Recognition of a DUF3558 domain by a minibinder

A strand valine of the target, a DUF3558 domain-containing protein from Actinokineospora, lay beneath a cluster of hydrophobic side chains from a 63-residue minibinder. Every structure and change in binding described here was computed, and none was measured at the bench.

Target: MISRVRAVIATAALAFIASCGTSSPGEPVPGPNTAERTSTQSTSAEPTTERATTLADMSPCDLLTSDDRQTLGVTKVEGEAQTGSARICTAHTAAGTTSTGIRTNAGLDGVRASNATETRVGSHDAKIAKNSAAGGCTVYIGVSDSSRVDVVSVDRQGDVEESCALAERTAGLVEKNLPES

Starting binder: MIYKVKVEGEEYEVDISESSFSFEDGAFFAFRYYDKKKKKRYLFFLFKDDEGDLWVLEKYELE

Modelled complex:
């Protein structure tokens, strides 16, 4: 009996994230109130879009839309997982693996990789860290003073330049889906 | 130190101090794992982030 309760506890933590901040609590009151309302349709020019989403409310798997995944050639997604202070989504392509993590405990100033250099992703300040020995590459996208997105990519053949190309392409797509500040 | 990582809906406990090797100053690791219940061997390719937490990038089933 090897025993250990090995599997159980961490699974519970993941479930809590999915329930919090989800949109509607699933209680639609659609029909009744709209139908009985007096009609007056507002023609207001007001954009009622207040679906403002912070990075904390997003799933990392939603940072790449289905079109983005198609552009990257994604063949498999592992689904959201939490590892410590990051929530990650890993996407596999024929060329390699690209993993996107949301971090709300640190912005770009918290990057400690000594090989990180400054760059930009779209309109966002960013950093990129090249690991030639491992054939991996990480792009850090600044979102706020206390939040960022980390993109970690590895080329299937261990070519660090290809890993950085994949990380940069992933980051460019991710950046377009970040919340407006 | 033992880390808990989740891959394909399953959770694993990984102690990278027992890892086969490191590609660099602890940022990337290849780790061999034997699942006694399934009688399968795996090779995990892992990334250790700035907070010291592990991301599973790949899980290869070994023959």
């Amino acid at each position: 009996m090897i025993s250990r309760v090995r599997a159980v506890i961490a699974t519970a933590a993941l479930a809590f994230i999915a329930s919090c901040g989800t949109s509607s609590p699933g209680e639609p009151v659609p029909g009744p109130n709209t139908a009985e309302r007096t009609s007056t349709q507002s023609t207001s020019a007001e954009p009622t879009t207040e679906r403002a989403t912070t990075l904390a409310d997003m799933s990392p798997c939603d940072l790449l839309t289905s079109d983005d995944r198609q552009t990257l050639g994604v063949t498999k997604v592992e689904g959201e997982a939490q590892t410590g202070s990051a929530r990650i989504c890993t996407a596999h392509t024929a060329a390699g693996t690209t993993s996107t993590g949301i971090r709300t405990n640190a912005g770009l100033d918290g990057v400690r990789a000594s090989n990180a250099t400054e760059t930009r992703v779209g309109s966002h300040d960013a950093k990129i860290a090249k690991n030639s020995a491992a054939g991996g590459c990480t792009v850090y996208i600044g979102v706020s003073d206390s939040s960022r997105v980390d993109v970690v990519s590895v080329d299937r053949q261990g070519d660090v330049e290809e890993s950085c190309a994949l990380a940069e392409r992933t980051a460019g797509l991710v950046e377009k889906n970040l919340p407006e500040s | 130190m033992i880390y808990k990582v989740k891959v394909e809906g399953e959770e694993y406990e990984v102690d990278i101090s027992e890892s086969s090797f490191s590609f660099e100053d602890g940022a990337f690791f290849a780790f061999r794992y034997y699942d006694k219940k399934k009688k399968k061997r795996y090779l995990f390719f892992l990334f250790k982030d700035d907070e010291g937490d592990l991301w599973v990038l790949e899980k290869y089933e070994l023959e």

That valine, V152, met binder F28, F47, W55 and L57. Nearby, target R103 and R148 formed salt bridges with binder D49 and D50. Throughout, positions up to 63 belong to the binder and higher ones to the target. Each variant was made from, and compared with, the reference: the best design so far, initially the starting binder.

1. For this binder, F23Y, E24Y, D49L and D53Q together were predicted to hinder binding severely. F23 had rested on target A134, E24 had grazed N115 and N131, and D53 had hydrogen-bonded to the S85 backbone. Leucine could not preserve the salt bridge from D49 to R103, a plausible cost, but no reliable pose emerged to apportion blame.

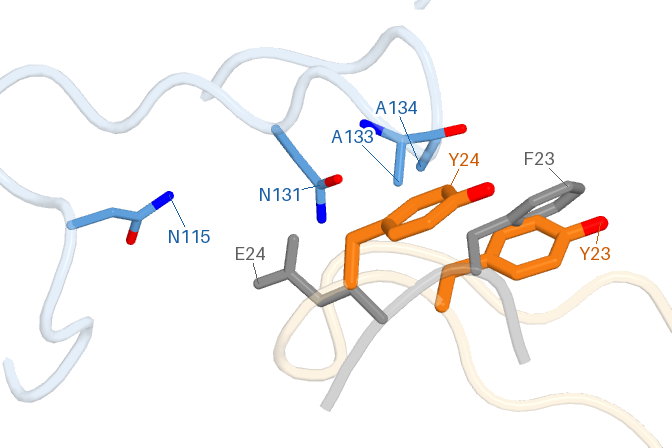
E24Y and F23Y overlaid near target N115, N131 and A134, with old side chains gray, new ones orange and target residues blue. In every panel, a dashed line is a polar contact in that particular model; the discussion ignores those that don't recur across predictions.

2. K37E and L57S on the binder sent predicted binding far below the reference, leaving its placement uncertain. K37 had made no lasting target contact, whereas L57 had covered V152 and V154. A small, polar serine probably left those valines poorly covered, although the charge reversal at 37 may also have mattered.

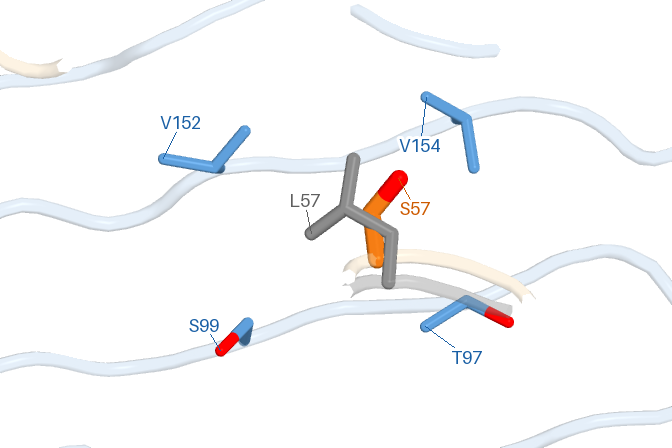
L57S overlaid near target T97, S99, V152 and V154.

3. By the model's reckoning, the V7Y, E18D, F28L, V56P variant was a weaker binder than the reference. F28 had spanned target N131, A134, G136, V152 and V154, but leucine only brushed A134. In a shifted pose, Y7 lay against E78, P56 met I88, and position 18 stayed clear of the target. Binder E51 and D53 gained salt bridges to R112 and R103, while F45 lost V154, L57 lost V152 and E58 lost its packing against T97. The new ion pairs apparently did not repay the lost hydrophobic contact.

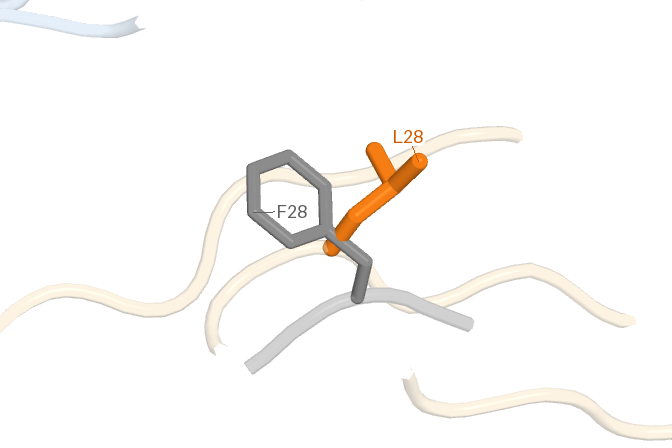
F28L in the variant's pose, with no target residue near enough to be drawn.

4. The pair D49E and E51Q was predicted to hinder binding greatly, and gave no dependable pose. Glutamate kept the charge that had paired with target R103 but lengthened its reach. Glutamine removed a charge loosely placed near S85, R103, N105 and R112. Either geometry or charge could have been responsible.

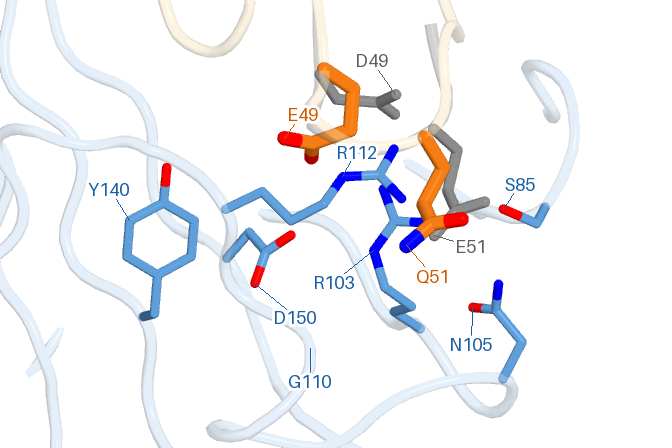
D49E and E51Q overlaid near target S85, R103, N105 and R112.

5. With A27P and D49P, predicted binding fell relative to the reference. The binder docked differently: position 27, formerly grazing target N131, now lay against T83, and P49 only skimmed Q82 and T83, with no salt bridge to R103. Proline lacks both a charge and a backbone NH, so these replacements may have disturbed their strands as well as the ion pair.

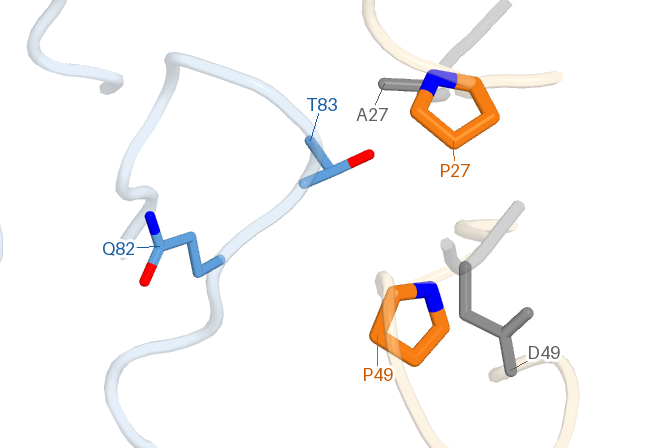
D49P and A27P in the variant's pose, beside target Q82 and T83.

6. The F47Y, D53E, L57Q, E58K variant was modelled as a far weaker binder, without a settled pose. F47 and L57 had both contacted target V152, and their replacements brought polar groups toward a surface that presumably could not satisfy them. The variant also lengthened D53, beside T83 and G84, and reversed the charge of E58, the hydrogen-bond partner of T97.

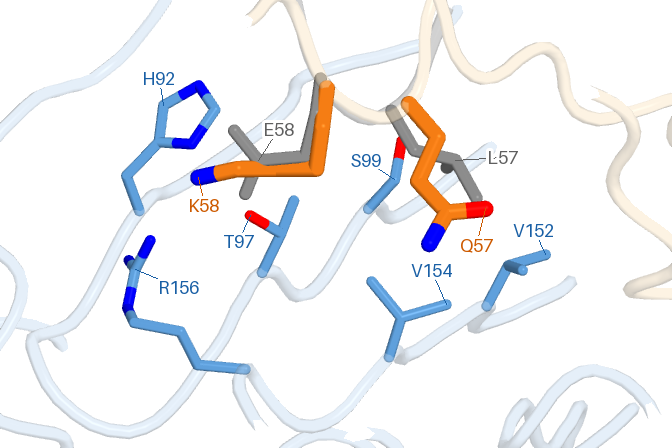
L57Q and E58K overlaid near target H92, T97, V152 and V154.

7. Together, K37L and L57Y were expected to hinder binding sharply. No credible complex was obtained, but K37 had lacked a steady partner, so suspicion fell on position 57. Tyrosine, like serine and glutamine, may have matched target V152 and V154 less well than leucine in shape and polarity.

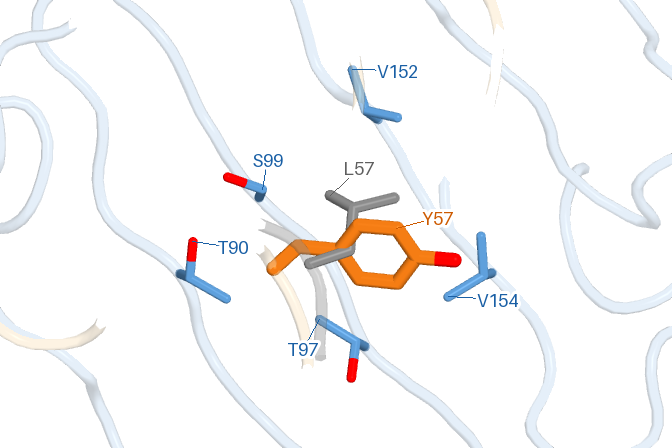
L57Y overlaid near target T97, S99, V152 and V154.

8. V7Y with F47D took computed binding well below the reference and left the pose unresolved. V7 had only skirted target E78, whereas F47 had sat on V152. Burying a carboxylate against valine costs hydration and returns no hydrogen bond, making F47D the likelier cause.

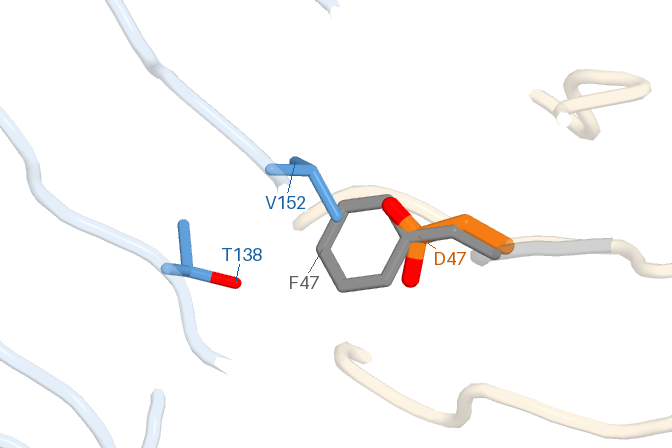
F47D overlaid near target T138 and V152.

9. As modelled, the D50S, E51S variant was a much weaker binder, with no trustworthy pose. D50 had lain against target V111 and R112, hydrogen-bonded to the R112 backbone and formed a salt bridge with R148; E51 had made only glancing contacts. Stripping both charges from this loop probably spoiled its match to the arginine-rich patch.

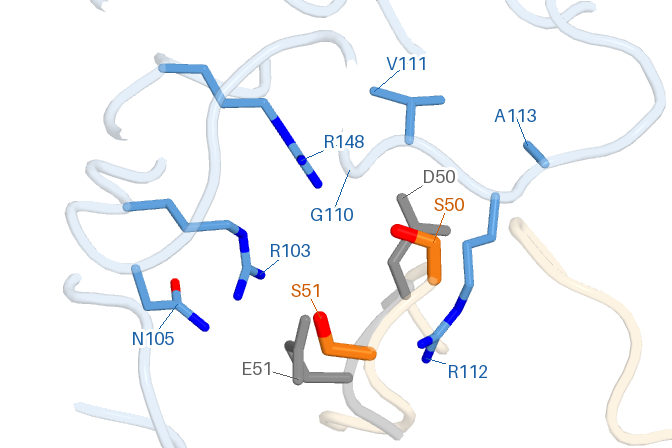
D50S and E51S overlaid near target R103, V111, R112 and R148.

10. Combined, E11L, W55M, V56H and Y60W were predicted to hinder binding heavily, and the binder could not be placed reliably. W55 had spread across target T83, I88, S99, T100, G101, D150 and V152, an area that a slender methionine was unlikely to cover. The other positions had contributed little: V56 brushed T90, Y60 brushed R156, and E11 had no stable partner.

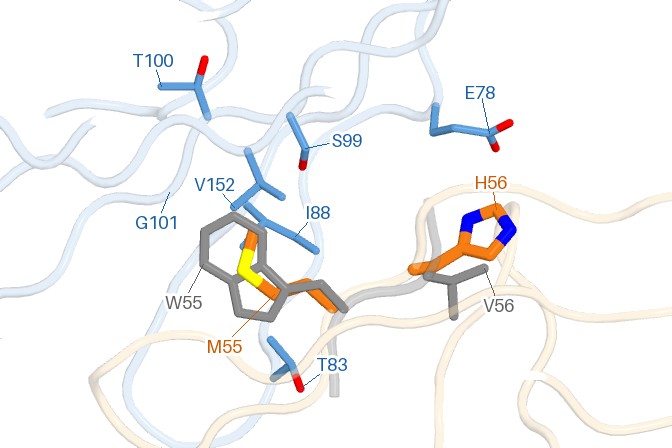
W55M and V56H overlaid near target T83, I88, G101 and V152.

11. L57F on the binder brought predicted binding down against the reference, with no convincing pose. This lone replacement showed that hydrophobicity was not enough over target V152 and V154. Together with the serine, glutamine and tyrosine variants, it suggested that leucine's size and branched shape suited the spot.

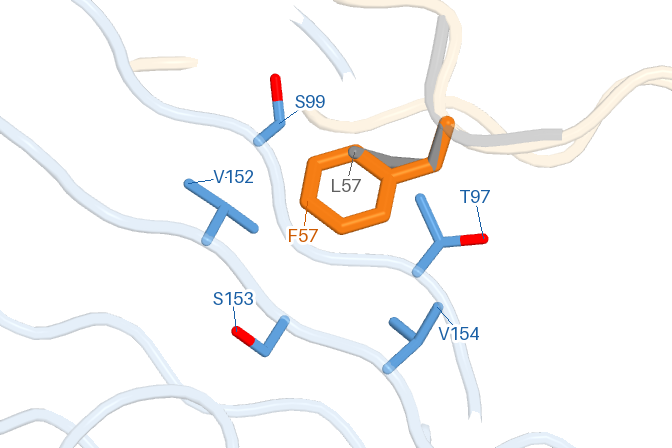
L57F overlaid near target T97, V152, S153 and V154.

12. In the calculation, the Y3F, S19A, F28I, E58Q variant was a far weaker binder and lacked a well-defined pose. Y3 and S19 had not steadily engaged the target. F28I removed the ring lying between target N131 and V154, while E58Q neutralized the partner of T97. Their effects could not be separated.

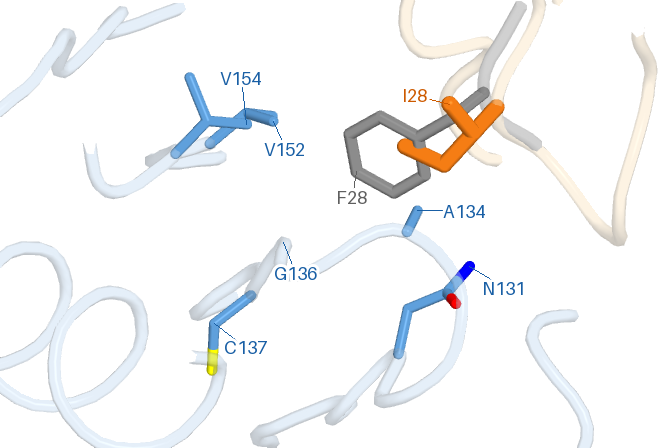
F28I overlaid near target N131, A134, G136, V152 and V154.

13. The set E11Y, E24D, E51D and E58Q was predicted to hinder binding markedly, again leaving the pose uncertain. E11 had no regular partner, and E24 and E51 had touched the target only lightly. The recurrence of E58Q hinted that a carboxylate was preferred beside target T97, but that replacement was never tested alone.

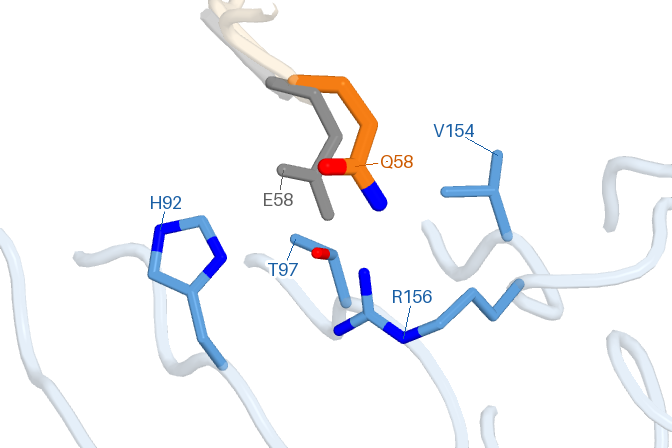
E58Q overlaid near target H92, T97, V154 and R156.

14. V56P on the binder raised predicted binding above the reference, and the variant became the new reference. Valine had grazed target T90, and proline touched I88 and T90 just as lightly. The pose shifted, however: binder E51 gained a hydrogen bond to S85 and a salt bridge to R103, while E58 lost its packing against T97. Proline's backbone constraint may have reseated the binder, a benefit presumably masked by the accompanying replacements in variant 3.

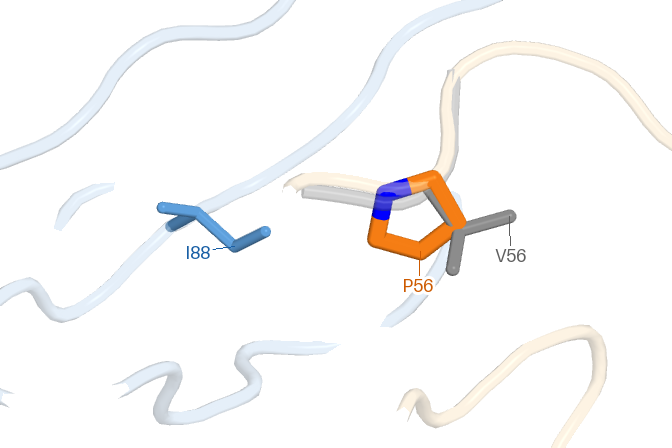
V56P beside target I88.

15. By the model's estimate, the V7F, E13D variant was a stronger binder than the reference, and both replacements were carried forward. F7 merely grazed target E78, as valine had, and position 13 stayed out of contact, so the local contacts did not explain the gain. A shift in pose restored binder E58 against T97 and eased the like-charge approach of binder E8 to E78, which may have helped.

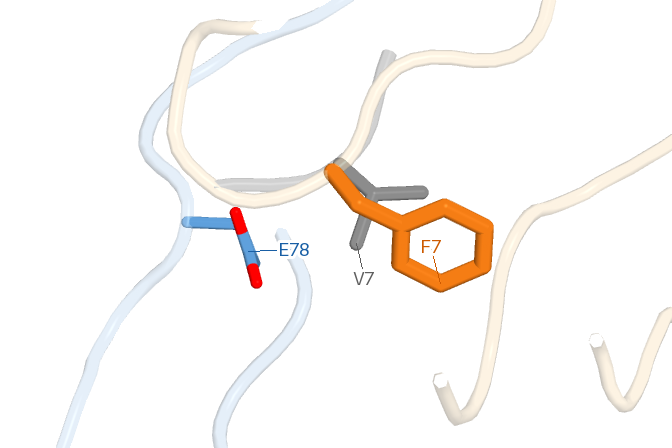
V7F in the variant's pose, beside target E78.

16. For this binder, E8D, A27S, F28I and D53M together were predicted to help binding, and all were kept. I28 retained the contacts of F28 with target N131, A134, G136, C137 and V152, gave up V154, and added a backbone hydrogen bond to N131. Isoleucine was thus tolerated here, unlike the combination in variant 12. M53 lay on T83 and G84 as aspartate had, and S27 still only brushed N131. D8 preserved the K76 salt bridge and the backbone hydrogen bond to E78, but lost packing on K76 and approached the E78 charge. Elsewhere, binder F47 reached T138 and E51 engaged S85 more closely, while F45 lost V154, W55 lost S99, and L54 lost its backbone bond to T83. No single replacement could be credited.

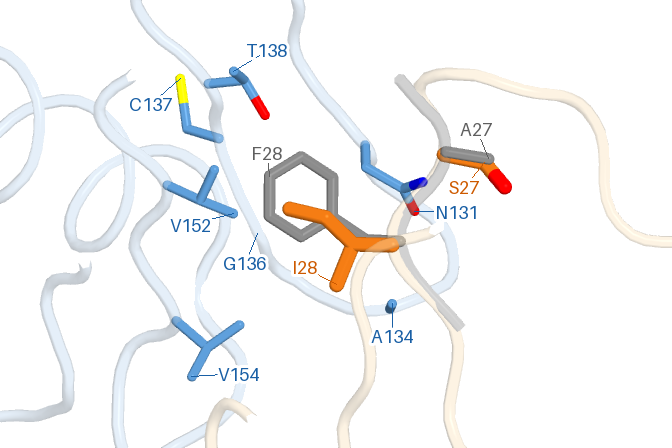
F28I and A27S in the variant's pose, near target N131, A134, G136, C137 and V152.

Variant 16 was the best design overall, carrying V7F, E8D, E13D, A27S, F28I, D53M and V56P. Its interface was modelled with confidence, and its predicted binding far exceeded that of the starting binder.

Final binder: MIYKVKFDGEEYDVDISESSFSFEDGSIFAFRYYDKKKKKRYLFFLFKDDEGMLWPLEKYELE

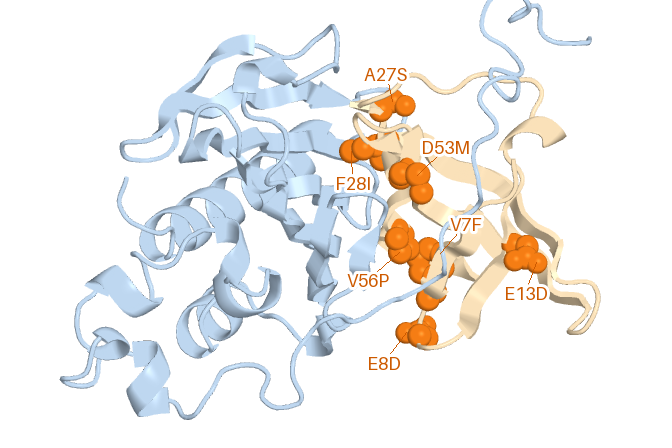
The final complex, with the target pale blue, the binder pale orange and side chains that differ from the start as orange spheres.

The predictions favored a hydrophobic cover over target V152 and its neighbors: a broad tryptophan at binder position 55, phenylalanine at 47, leucine at 57 and, in the final context, isoleucine at 28. Around it they favored acidic side chains, with D49 and E51 facing target R103, D50 facing R148, D25 facing R112, D8 facing K76, and E58 hydrogen-bonding to H92 and T97. Proline was preferred to valine at 56, apparently for its effect on the pose. They disfavored an aromatic ring at 57 and, on the evidence of combined replacements, polar groups against the valines, a smaller residue at 55, and shortening, lengthening or neutralizing the acids in the segment from 49 to 51.